Design review of a minibinder against bacterial molybdopterin synthase catalytic subunit

The binder covered a mixed surface of helix, strand and loop on the catalytic subunit of bacterial molybdopterin synthase. A stretch from the middle of the target chain lay beside its C-terminal region there, presenting aromatic and aliphatic side chains along with charged residues and exposed backbone. All the complexes described here were computer models, and the binding outcomes were predicted from them, not measured.

Target sequence: MIALTDQPINTDEVIAAVQANGAGAINVFIGTVRNKTQTKAVVRLEFEAYESMALKKMQELADQASARWPVQKVAIVHRTGVLPIGEAAVVIAVSTPHRKASFEACEFIIDTLKEIVPIWKKEIFEDGEVWVAAHP

Starting binder sequence: MSAKELAEEMVRNLEKVYNAKDLAEGNFYQGRYLMVALKFVKKLPSEEANEVLFEIFLYLAKLEKRYRKGEGPNEEDKKTHEEVVRKLRKLVQ

In silico complex, binder last:
């Protein structure tokens, strides 16, 4: 399951997508929207994606993780559009035979996603100022 | 706007990011660049355009990291800037 969605992420569905009989571990990362950036209050977050390239790079990332670790299944779901504070922007799930690989593969995926997946984060502040970051 | 006009507007905003005095100014012009770039891709959809925009994405992410450290572009960034601008203009020749 490699997806972009403009709807709330169903975390249970993402976890179910990586269940496998040979898996002894599932590791899950949930990236949530915080109410603060530095000293300014964030009113809302918006995520923009270059969708075809983002999906392509997310799939490549899943393939890289599967080549490095004994990954059974990978799910990467990123939300686009307007996100309320506290909601999930991204959910990553990885299933492996044993727990160590699940931690390592999951960390690799989230760290690399922030580097190479073309999803821009817009932060809208109480004073109306808008900041756009080149990565989620 | 034509694809050529959109490409030149992208170049203007990339120049503003490169010459930004701080992170906040860089992020502002990155936002303006992004708005134009999304229109450009719709006007001129191709795998070649996708690859150029991805290179620009990586370049802007690297510049943002420098501005977060209180730094500006280095010689490698200058070369990358000139190369992505050249590639972007080539798409509309």
């Amino acid at each position: 399951m490699i997806a972009l969605t403009d709807q709330p992420i169903n975390t249970d569905e993402v976890i179910a997508a990586v269940q496998a009989n040979g898996a002894g571990a599932i590791n899950v990362f949930i990236g949530t929207v915080r109410n603060k950036t530095q000293t300014k209050a964030v009113v809302r977050l918006e995520f923009e994606a270059y969708e075809s390239m983002a999906l392509k790079k997310m799939q490549e990332l899943a393939d890289q993780a599967s080549a490095r670790w004994p990954v059974q299944k990978v799910a990467i779901v990123h939300r686009t559009g307007v996100l309320p504070i506290g909601e999930a922007a991204v959910v990553i799930a990885v299933s492996t035979p044993h727990r160590k690989a699940s931690f390592e593969a999951c960390e690799f995926i989230i760290d690399t996603l922030k580097e190479i997946v073309p999803i821009w984060k817009k932060e809208i502040f109480e004073d109306g100022e808008v900041w756009v970051a080149a990565h989620p | 706007m034509s694809a050529k006009e959109l490409a030149e507007e992208m170049v203007r905003n990339l120049e503003k990011v490169y010459n930004a005095k701080d992170l906040a100014e860089g992020n502002f012009y990155q936002g303006r660049y992004l708005m134009v770039a999304l229109k450009f891709v719709k006007k001129l959809p191709s795998e070649e355009a996708n690859e150029v925009l991805f290179e620009i994405f990586l370049y802007l992410a690297k510049l943002e990291k420098r501005y977060r450290k209180g730094e500006g572009p280095n010689e490698e960034d200058k070369k990358t800037h000139e190369e992505v601008v050249r590639k972007l203009r080539k798409l509309v020749q």

The 93-residue starting binder met the target with its second and third helices. From helix 2, N27 and Q30 lay against target V132, L34 against target E48 and W120, and V41 against target Y50. From helix 3, N50 hydrogen-bonded to target Y50, while F54 and F57 covered a largely nonpolar area that included target M53, I116, P118 and W120. Binder E47 and K65 formed salt bridges with target K56 and E115, respectively, and binder E64 hydrogen-bonded to the backbone of target A134.

1. Q to S at position 30 and F to W at position 57 on the binder: predicted binding was up against the starting design. Binder Q30 had hydrogen-bonded to the backbone of target V132 and rested on A134, whereas serine only grazed A134. The tryptophan kept the phenylalanine's contacts with target I116, V117, P118 and W120, and exchanged A134 for E115 and H135. Elsewhere, binder L38 settled onto target Y50 and W120 and binder F54 reached target P118, while binder V41 and N50 left target Y50. The larger ring may have covered the site better, but this variant did not separate the two mutations. Both were carried forward.

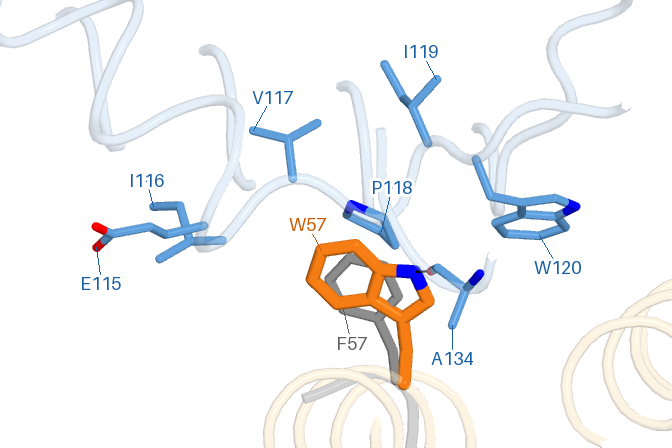
F to W at binder position 57, with the old side chain in gray, the new one in orange, and target residues including I116, P118 and W120 in blue. The close-ups each come from a single predicted structure, whose polar contacts are dashed; only those that persist from model to model count as bonds in the text.

2. A to R at position 37 in the binder: likely a far poorer binder than the best design so far. The alanine had made only glancing contact with target Y50. With arginine, the complex could not be modelled with confidence, so there were no new contacts to interpret. A long, charged side chain plausibly had too little room beside the target's aromatic ring.

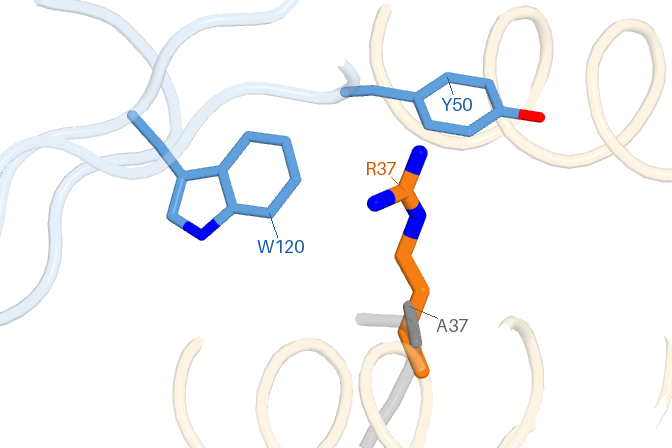
A to R at binder position 37, shown with target Y50 and W120.

3. For the variant with A to D at position 37 and E to F at position 51, the predicted verdict was a severely impaired binder relative to the best design so far. Binder A37 had sat at the edge of target Y50, and binder E51 at the edge of target M53 and K56. The variant had no reliable placement on the target. Putting a charge beside target Y50 may have been costly, although the new phenylalanine could also have contributed.

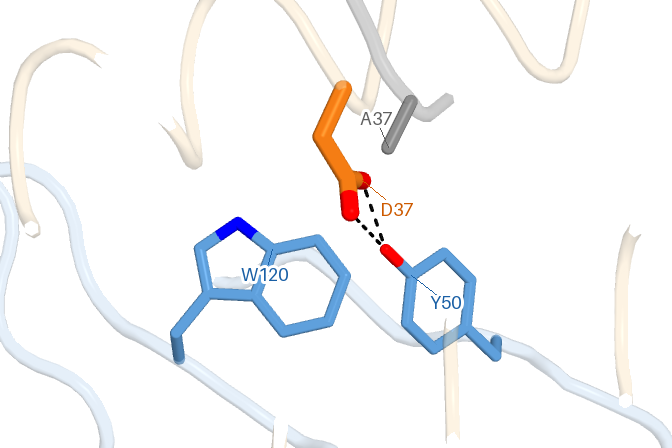
A to D at binder position 37, shown with target Y50 and W120.

4. A to S at position 37 was likely a large improvement on the best design so far. Where alanine had only brushed target Y50, serine both rested against it and hydrogen-bonded to it. Binder N27 also gained contact with target W131, and binder W57 with target A134. Serine adds just a hydroxyl to alanine, so it probably supplied a polar partner for the tyrosine without bringing bulk or charge. The mutation was carried forward.

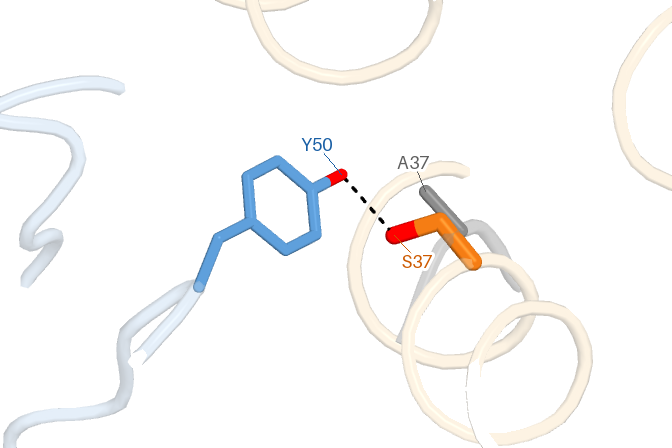
A to S at binder position 37, shown with target Y50.

5. N to L at position 27 and L to I at position 38 on the binder: computed binding was down against the best design so far. Binder N27 had lain against target W131, but leucine there only skimmed target V132. At position 38, isoleucine kept the contacts with target Y50 and W120 and lost the one with E48. Branching closer to the backbone may have shortened that side chain's reach. Each mutation gave up a contact, and either could have caused the decline.

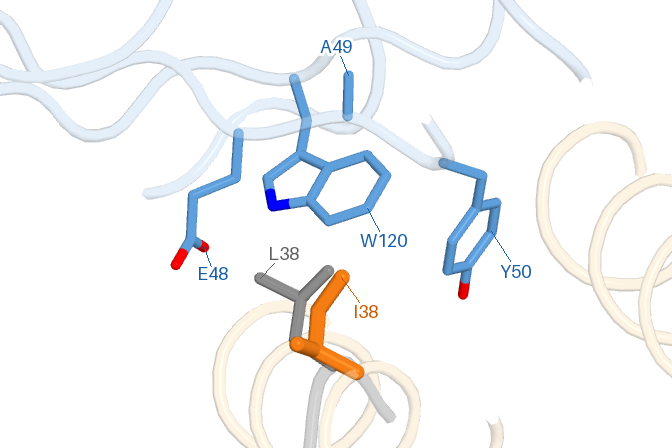
L to I at binder position 38, shown with target E48, A49, Y50 and W120.

6. L to V at position 34 in the binder: likely a much poorer binder than the best design so far. Both side chains touched target W120, but the surroundings changed. Binder L38 lost target W120, and binder W57 and E64 both lost hydrogen bonds to the backbone of target A134. New contacts ran from binder Y33 to target W120 and from binder N50 to target M53, and binder W57 now bonded to the backbone of target I119. The shorter valine seemed to let the interface settle into a less favorable arrangement, and its weaker preference for helices may have added to the cost.

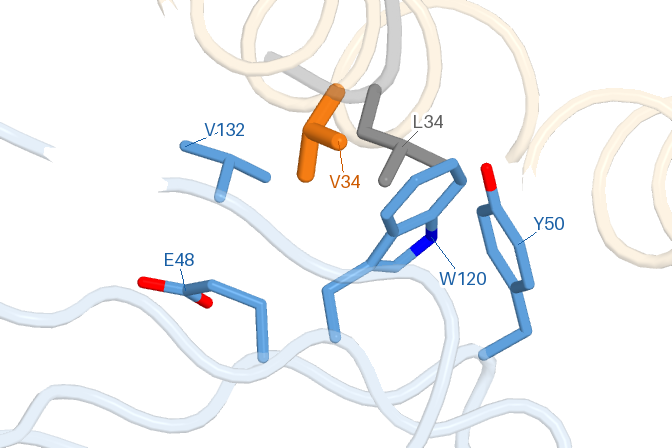
L to V at binder position 34, shown with target E48, Y50, W120 and V132.

7. For the variant with N to D at position 27, the computed verdict was an impaired binder compared with the best design so far. Asparagine had leaned on target W131, whereas aspartate made only faint contact with target V132. Binder W57 also lost its close fit against target A134, and binder E64 its hydrogen bond to that residue's backbone. Aspartate is similar in size to asparagine but charged, and the decline may have owed more to these distant losses than to the local change.

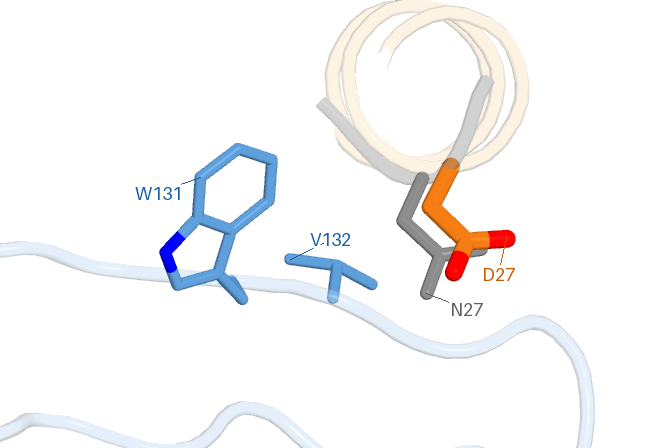
N to D at binder position 27, shown with target W131 and V132.

8. F to Y at position 54 was likely an improvement on the best design so far. The phenylalanine had lain across target M53, K57 and P118. Tyrosine preserved those contacts, added one with target I116 and hydrogen-bonded to the I116 backbone. The benefit probably came from placing a hydroxyl within reach of an available backbone group while the ring stayed in its seat. This mutation was kept, joining S30, S37 and W57 in the binder.

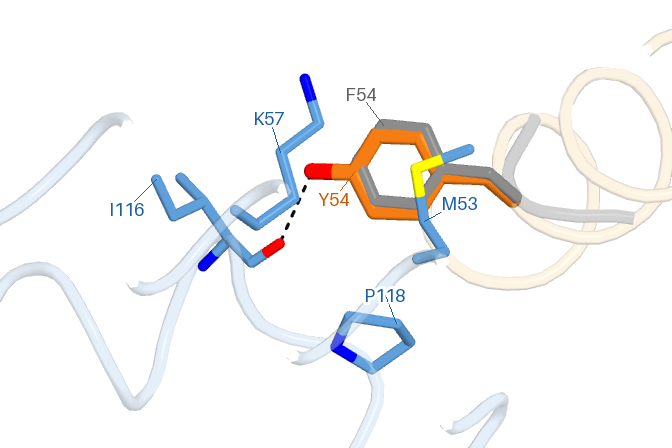
F to Y at binder position 54, shown with target M53, K57, I116 and P118.

9. S to D at position 37 on the binder: predicted binding was sharply down against the best design so far. Aspartate touched and hydrogen-bonded to target Y50 as serine had, and the only loss was a hydrogen bond from binder N50 to target S52. That alone hardly explained so large a drop. A reasonable inference was that partly burying a carboxylate cost more than its hydrogen bond returned, which agreed with the poor predictions for the earlier charged residues at this position.

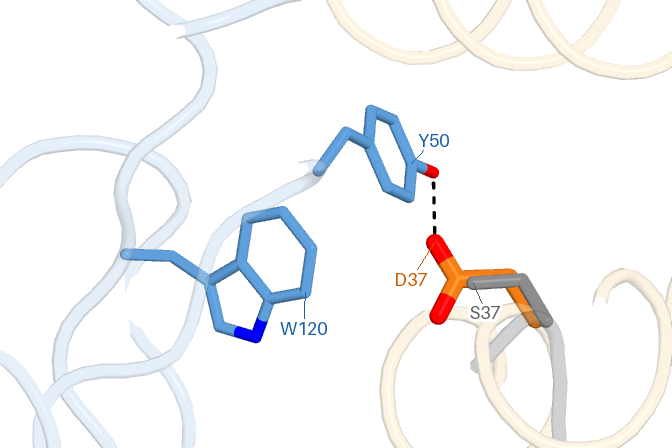
S to D at binder position 37, shown with target Y50 and W120.

10. A to V at position 61 in the binder: likely on par with the best design so far. Alanine and valine each made only marginal contact with target A134. The added methyl groups apparently found neither a useful surface nor an obstacle at this edge of the interface, and alanine was retained.

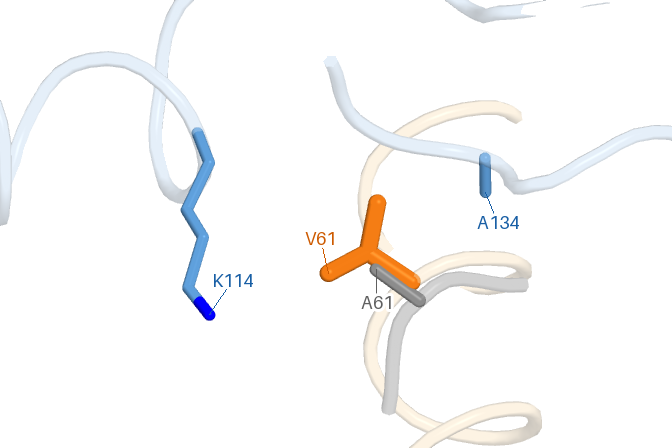
A to V at binder position 61, shown with target K114 and A134.

11. For the variant with L to F at position 53 and W to I at position 57, the predicted verdict was a weaker binder than the best design so far. Binder position 53 stayed against target Y50. The tryptophan had spanned target E115 through P118 as well as W120, and had hydrogen-bonded to the A134 backbone. Isoleucine touched target Y50, P118, W120 and A134, giving up that bond and the stretch from E115 to V117. Binder L34 gained target A134 and binder V41 gained target Y50. Losing the indole was a plausible cause, but its effect could not be separated from that of the phenylalanine.

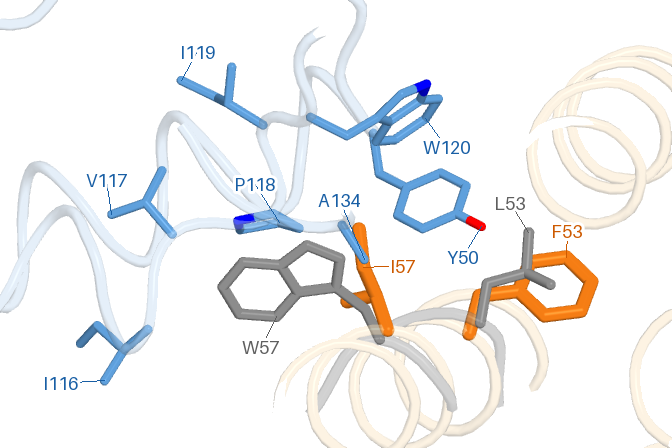
W to I at binder position 57 and L to F at position 53, shown with target residues including Y50, P118, W120 and A134.

12. W to L at position 57 was likely a setback from the best design so far. Like isoleucine, leucine reached target Y50, P118, W120 and A134, but lost E115, I116, V117 and the hydrogen bond to the A134 backbone. Here the mutation stood alone. It suggested that hydrophobicity was not enough at this site, where tryptophan offered both a broad ring and a hydrogen-bond donor.

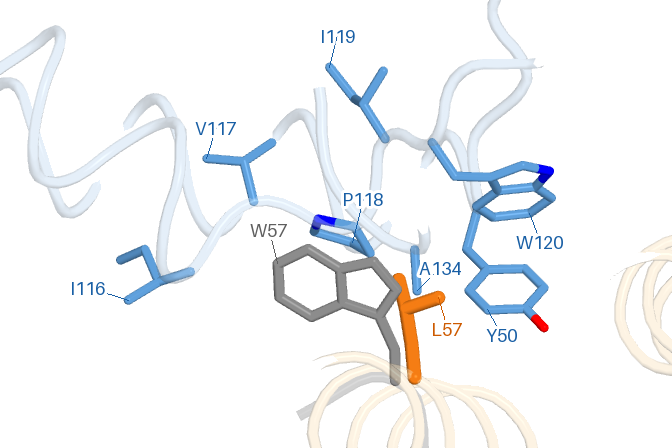
W to L at binder position 57, shown with target Y50, I116 through W120, and A134.

13. N to Q at position 27 and W to F at position 57 on the binder: modelled binding was down against the best design so far. Glutamine met target V130 in place of W131. Phenylalanine held target V117, P118 and W120, but lacked the tryptophan's contacts with E115 and I116 and its bond to the A134 backbone. Binder L34 gained target Y50 and W131, binder A61 gained target A134, and binder L38 lost target W120. The result fitted a preference for tryptophan, though the glutamine may have shared responsibility.

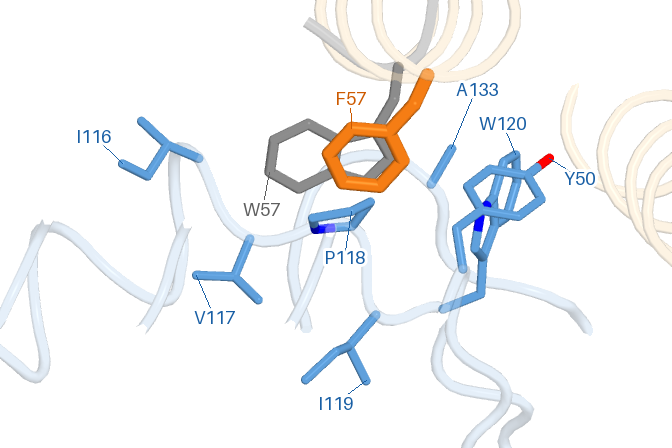
W to F at binder position 57, shown with target Y50, I116 through W120, and A133.

14. L to Q at position 60 in the binder: likely a far poorer binder than the best design so far. Leucine had scarcely reached target A134, while glutamine lay against target W120. Binder Y33 also gained target W120 as binder L38 lost it, and binder A61 met target A134. The extra contacts did not explain the outcome. Leucine may have supported the binder's own helix packing, or the polar amide may have been poorly accommodated in nonpolar surroundings.

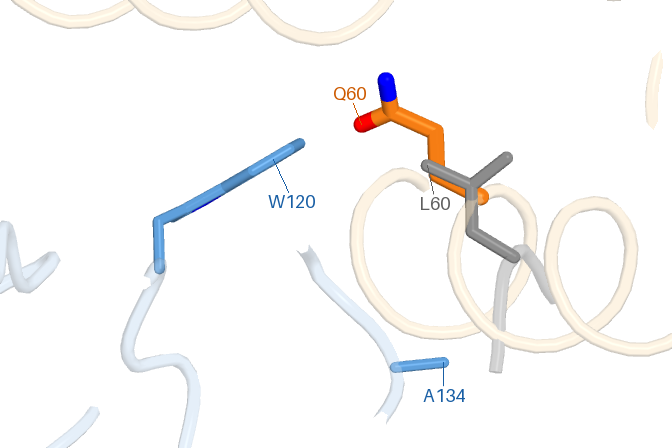
L to Q at binder position 60, shown with target W120 and A134.

15. For N to D at position 27, now in a binder carrying Y54, the predicted verdict was a binder equivalent to the best design so far. As in variant 7, contact with target W131 gave way to a light touch on V132, but this time nothing was lost elsewhere. The cost of this mutation therefore seemed to depend on the rest of the interface. Asparagine stayed in place.

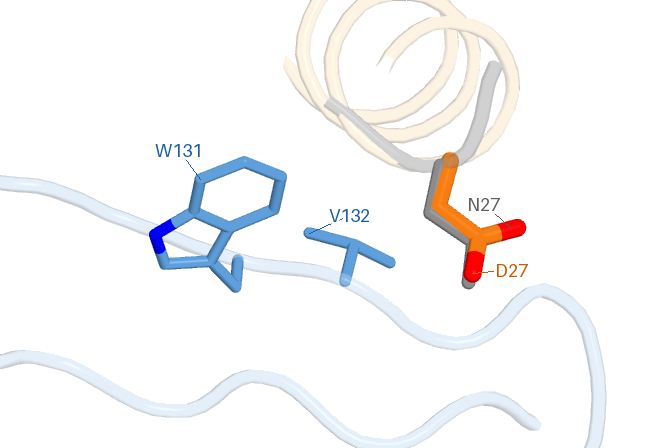
N to D at binder position 27, shown with target W131 and V132.

16. A to V at position 24 was likely a wash against the best design so far. Valine turned the alanine's slight contact with target W131 into a fuller one. A small nonpolar contact on the rim of the site probably buried too little surface to matter, and the mutation was not carried forward.

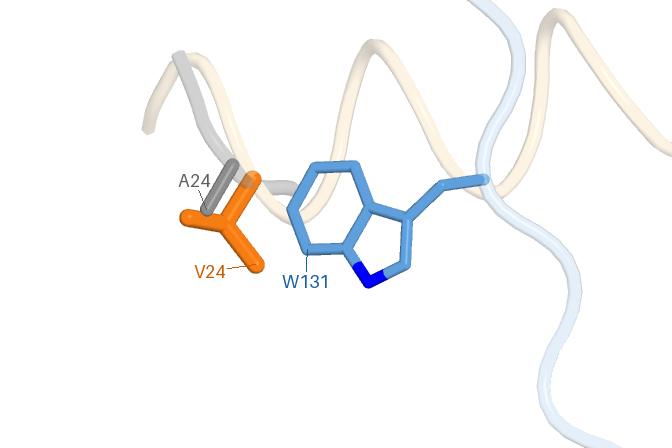
A to V at binder position 24, shown with target W131.

17. L to M at position 53 on the binder: predicted binding was flat against the best design so far. Both side chains rested on target Y50, and no other contacts changed. Methionine is flexible, nonpolar and close to leucine in volume, so it presumably filled the same space. Leucine was retained.

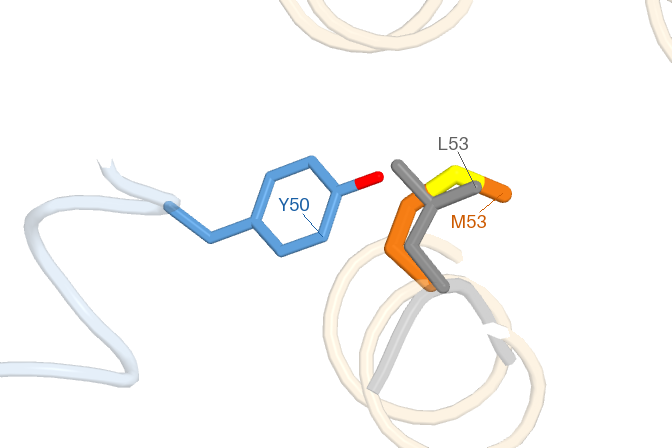
L to M at binder position 53, shown with target Y50.

18. L to M at position 6 and G to K at position 72 in the binder: likely level with the best design so far. Position 6 lay in helix 1 and position 72 in a loop, and neither engaged the target consistently before or after mutation. Binder A61 picked up target H135 and binder E64 picked up target A133, with no evident benefit. Neither mutation was kept.

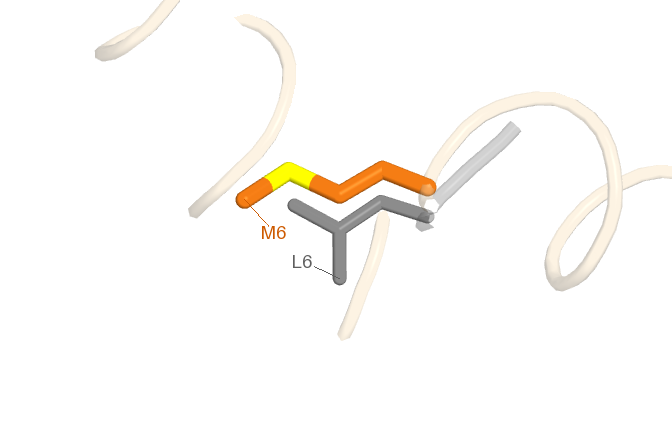
L to M at binder position 6, with no target residue close enough to be drawn.

19. For the variant with L to F at position 53 alone, the computed verdict was an impaired binder relative to the best design so far. Phenylalanine lay against target Y50 just as leucine had, so the contacts offered no explanation. Since methionine had been tolerated, the larger, rigid ring may have fitted less comfortably. This mutation could thus have contributed to the decline in variant 11.

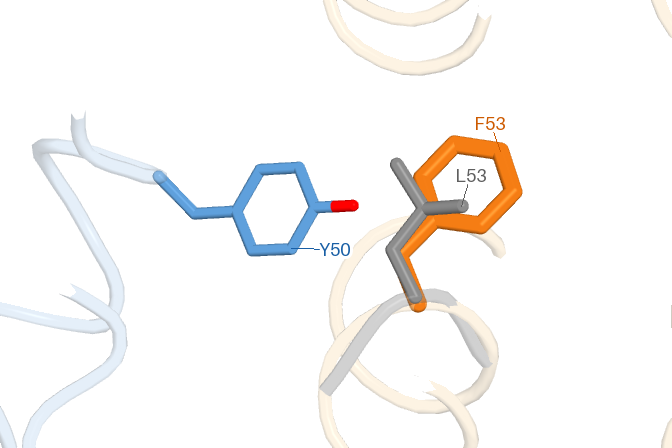
L to F at binder position 53, shown with target Y50.

The best design overall was variant 8, which carried Q to S at position 30, A to S at position 37, F to Y at position 54 and F to W at position 57. It was predicted to bind far better than the starting design, and its interface was modelled with confidence.

Final binder sequence: MSAKELAEEMVRNLEKVYNAKDLAEGNFYSGRYLMVSLKFVKKLPSEEANEVLYEIWLYLAKLEKRYRKGEGPNEEDKKTHEEVVRKLRKLVQ

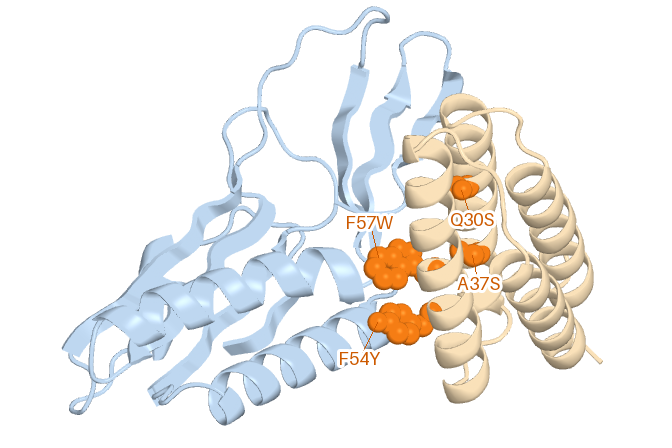
The whole final complex, with the target in pale blue, the binder in pale orange, and side chains that differ from the start as orange spheres.

The predictions favored a binder that covered target Y50, W120 and the stretch around P118 while making uncharged hydrogen bonds there. On binder helix 3, that meant tryptophan at position 57, bonded to the backbone of target A134, and tyrosine at position 54, bonded to the backbone of target I116. Binder position 53 suited leucine or methionine against target Y50. On binder helix 2, the preferred residues were a small, neutral serine at position 37 beside target Y50 and leucine at position 34 against target W120. Binder L38 bridged those two target rings, though neither its contribution nor that of binder S30 was isolated. Binder E47, N50 and E64 supplied further polar contacts and were never varied.

The predictions weighed most heavily against a charge at binder position 37, the shorter valine at position 34 and the polar glutamine in place of leucine at position 60. They also disfavored a smaller side chain at position 57 and phenylalanine at position 53. No replacement bettered binder N27, and the mutations at peripheral positions 24 and 61 or distant positions 6 and 72 left predicted binding essentially unchanged.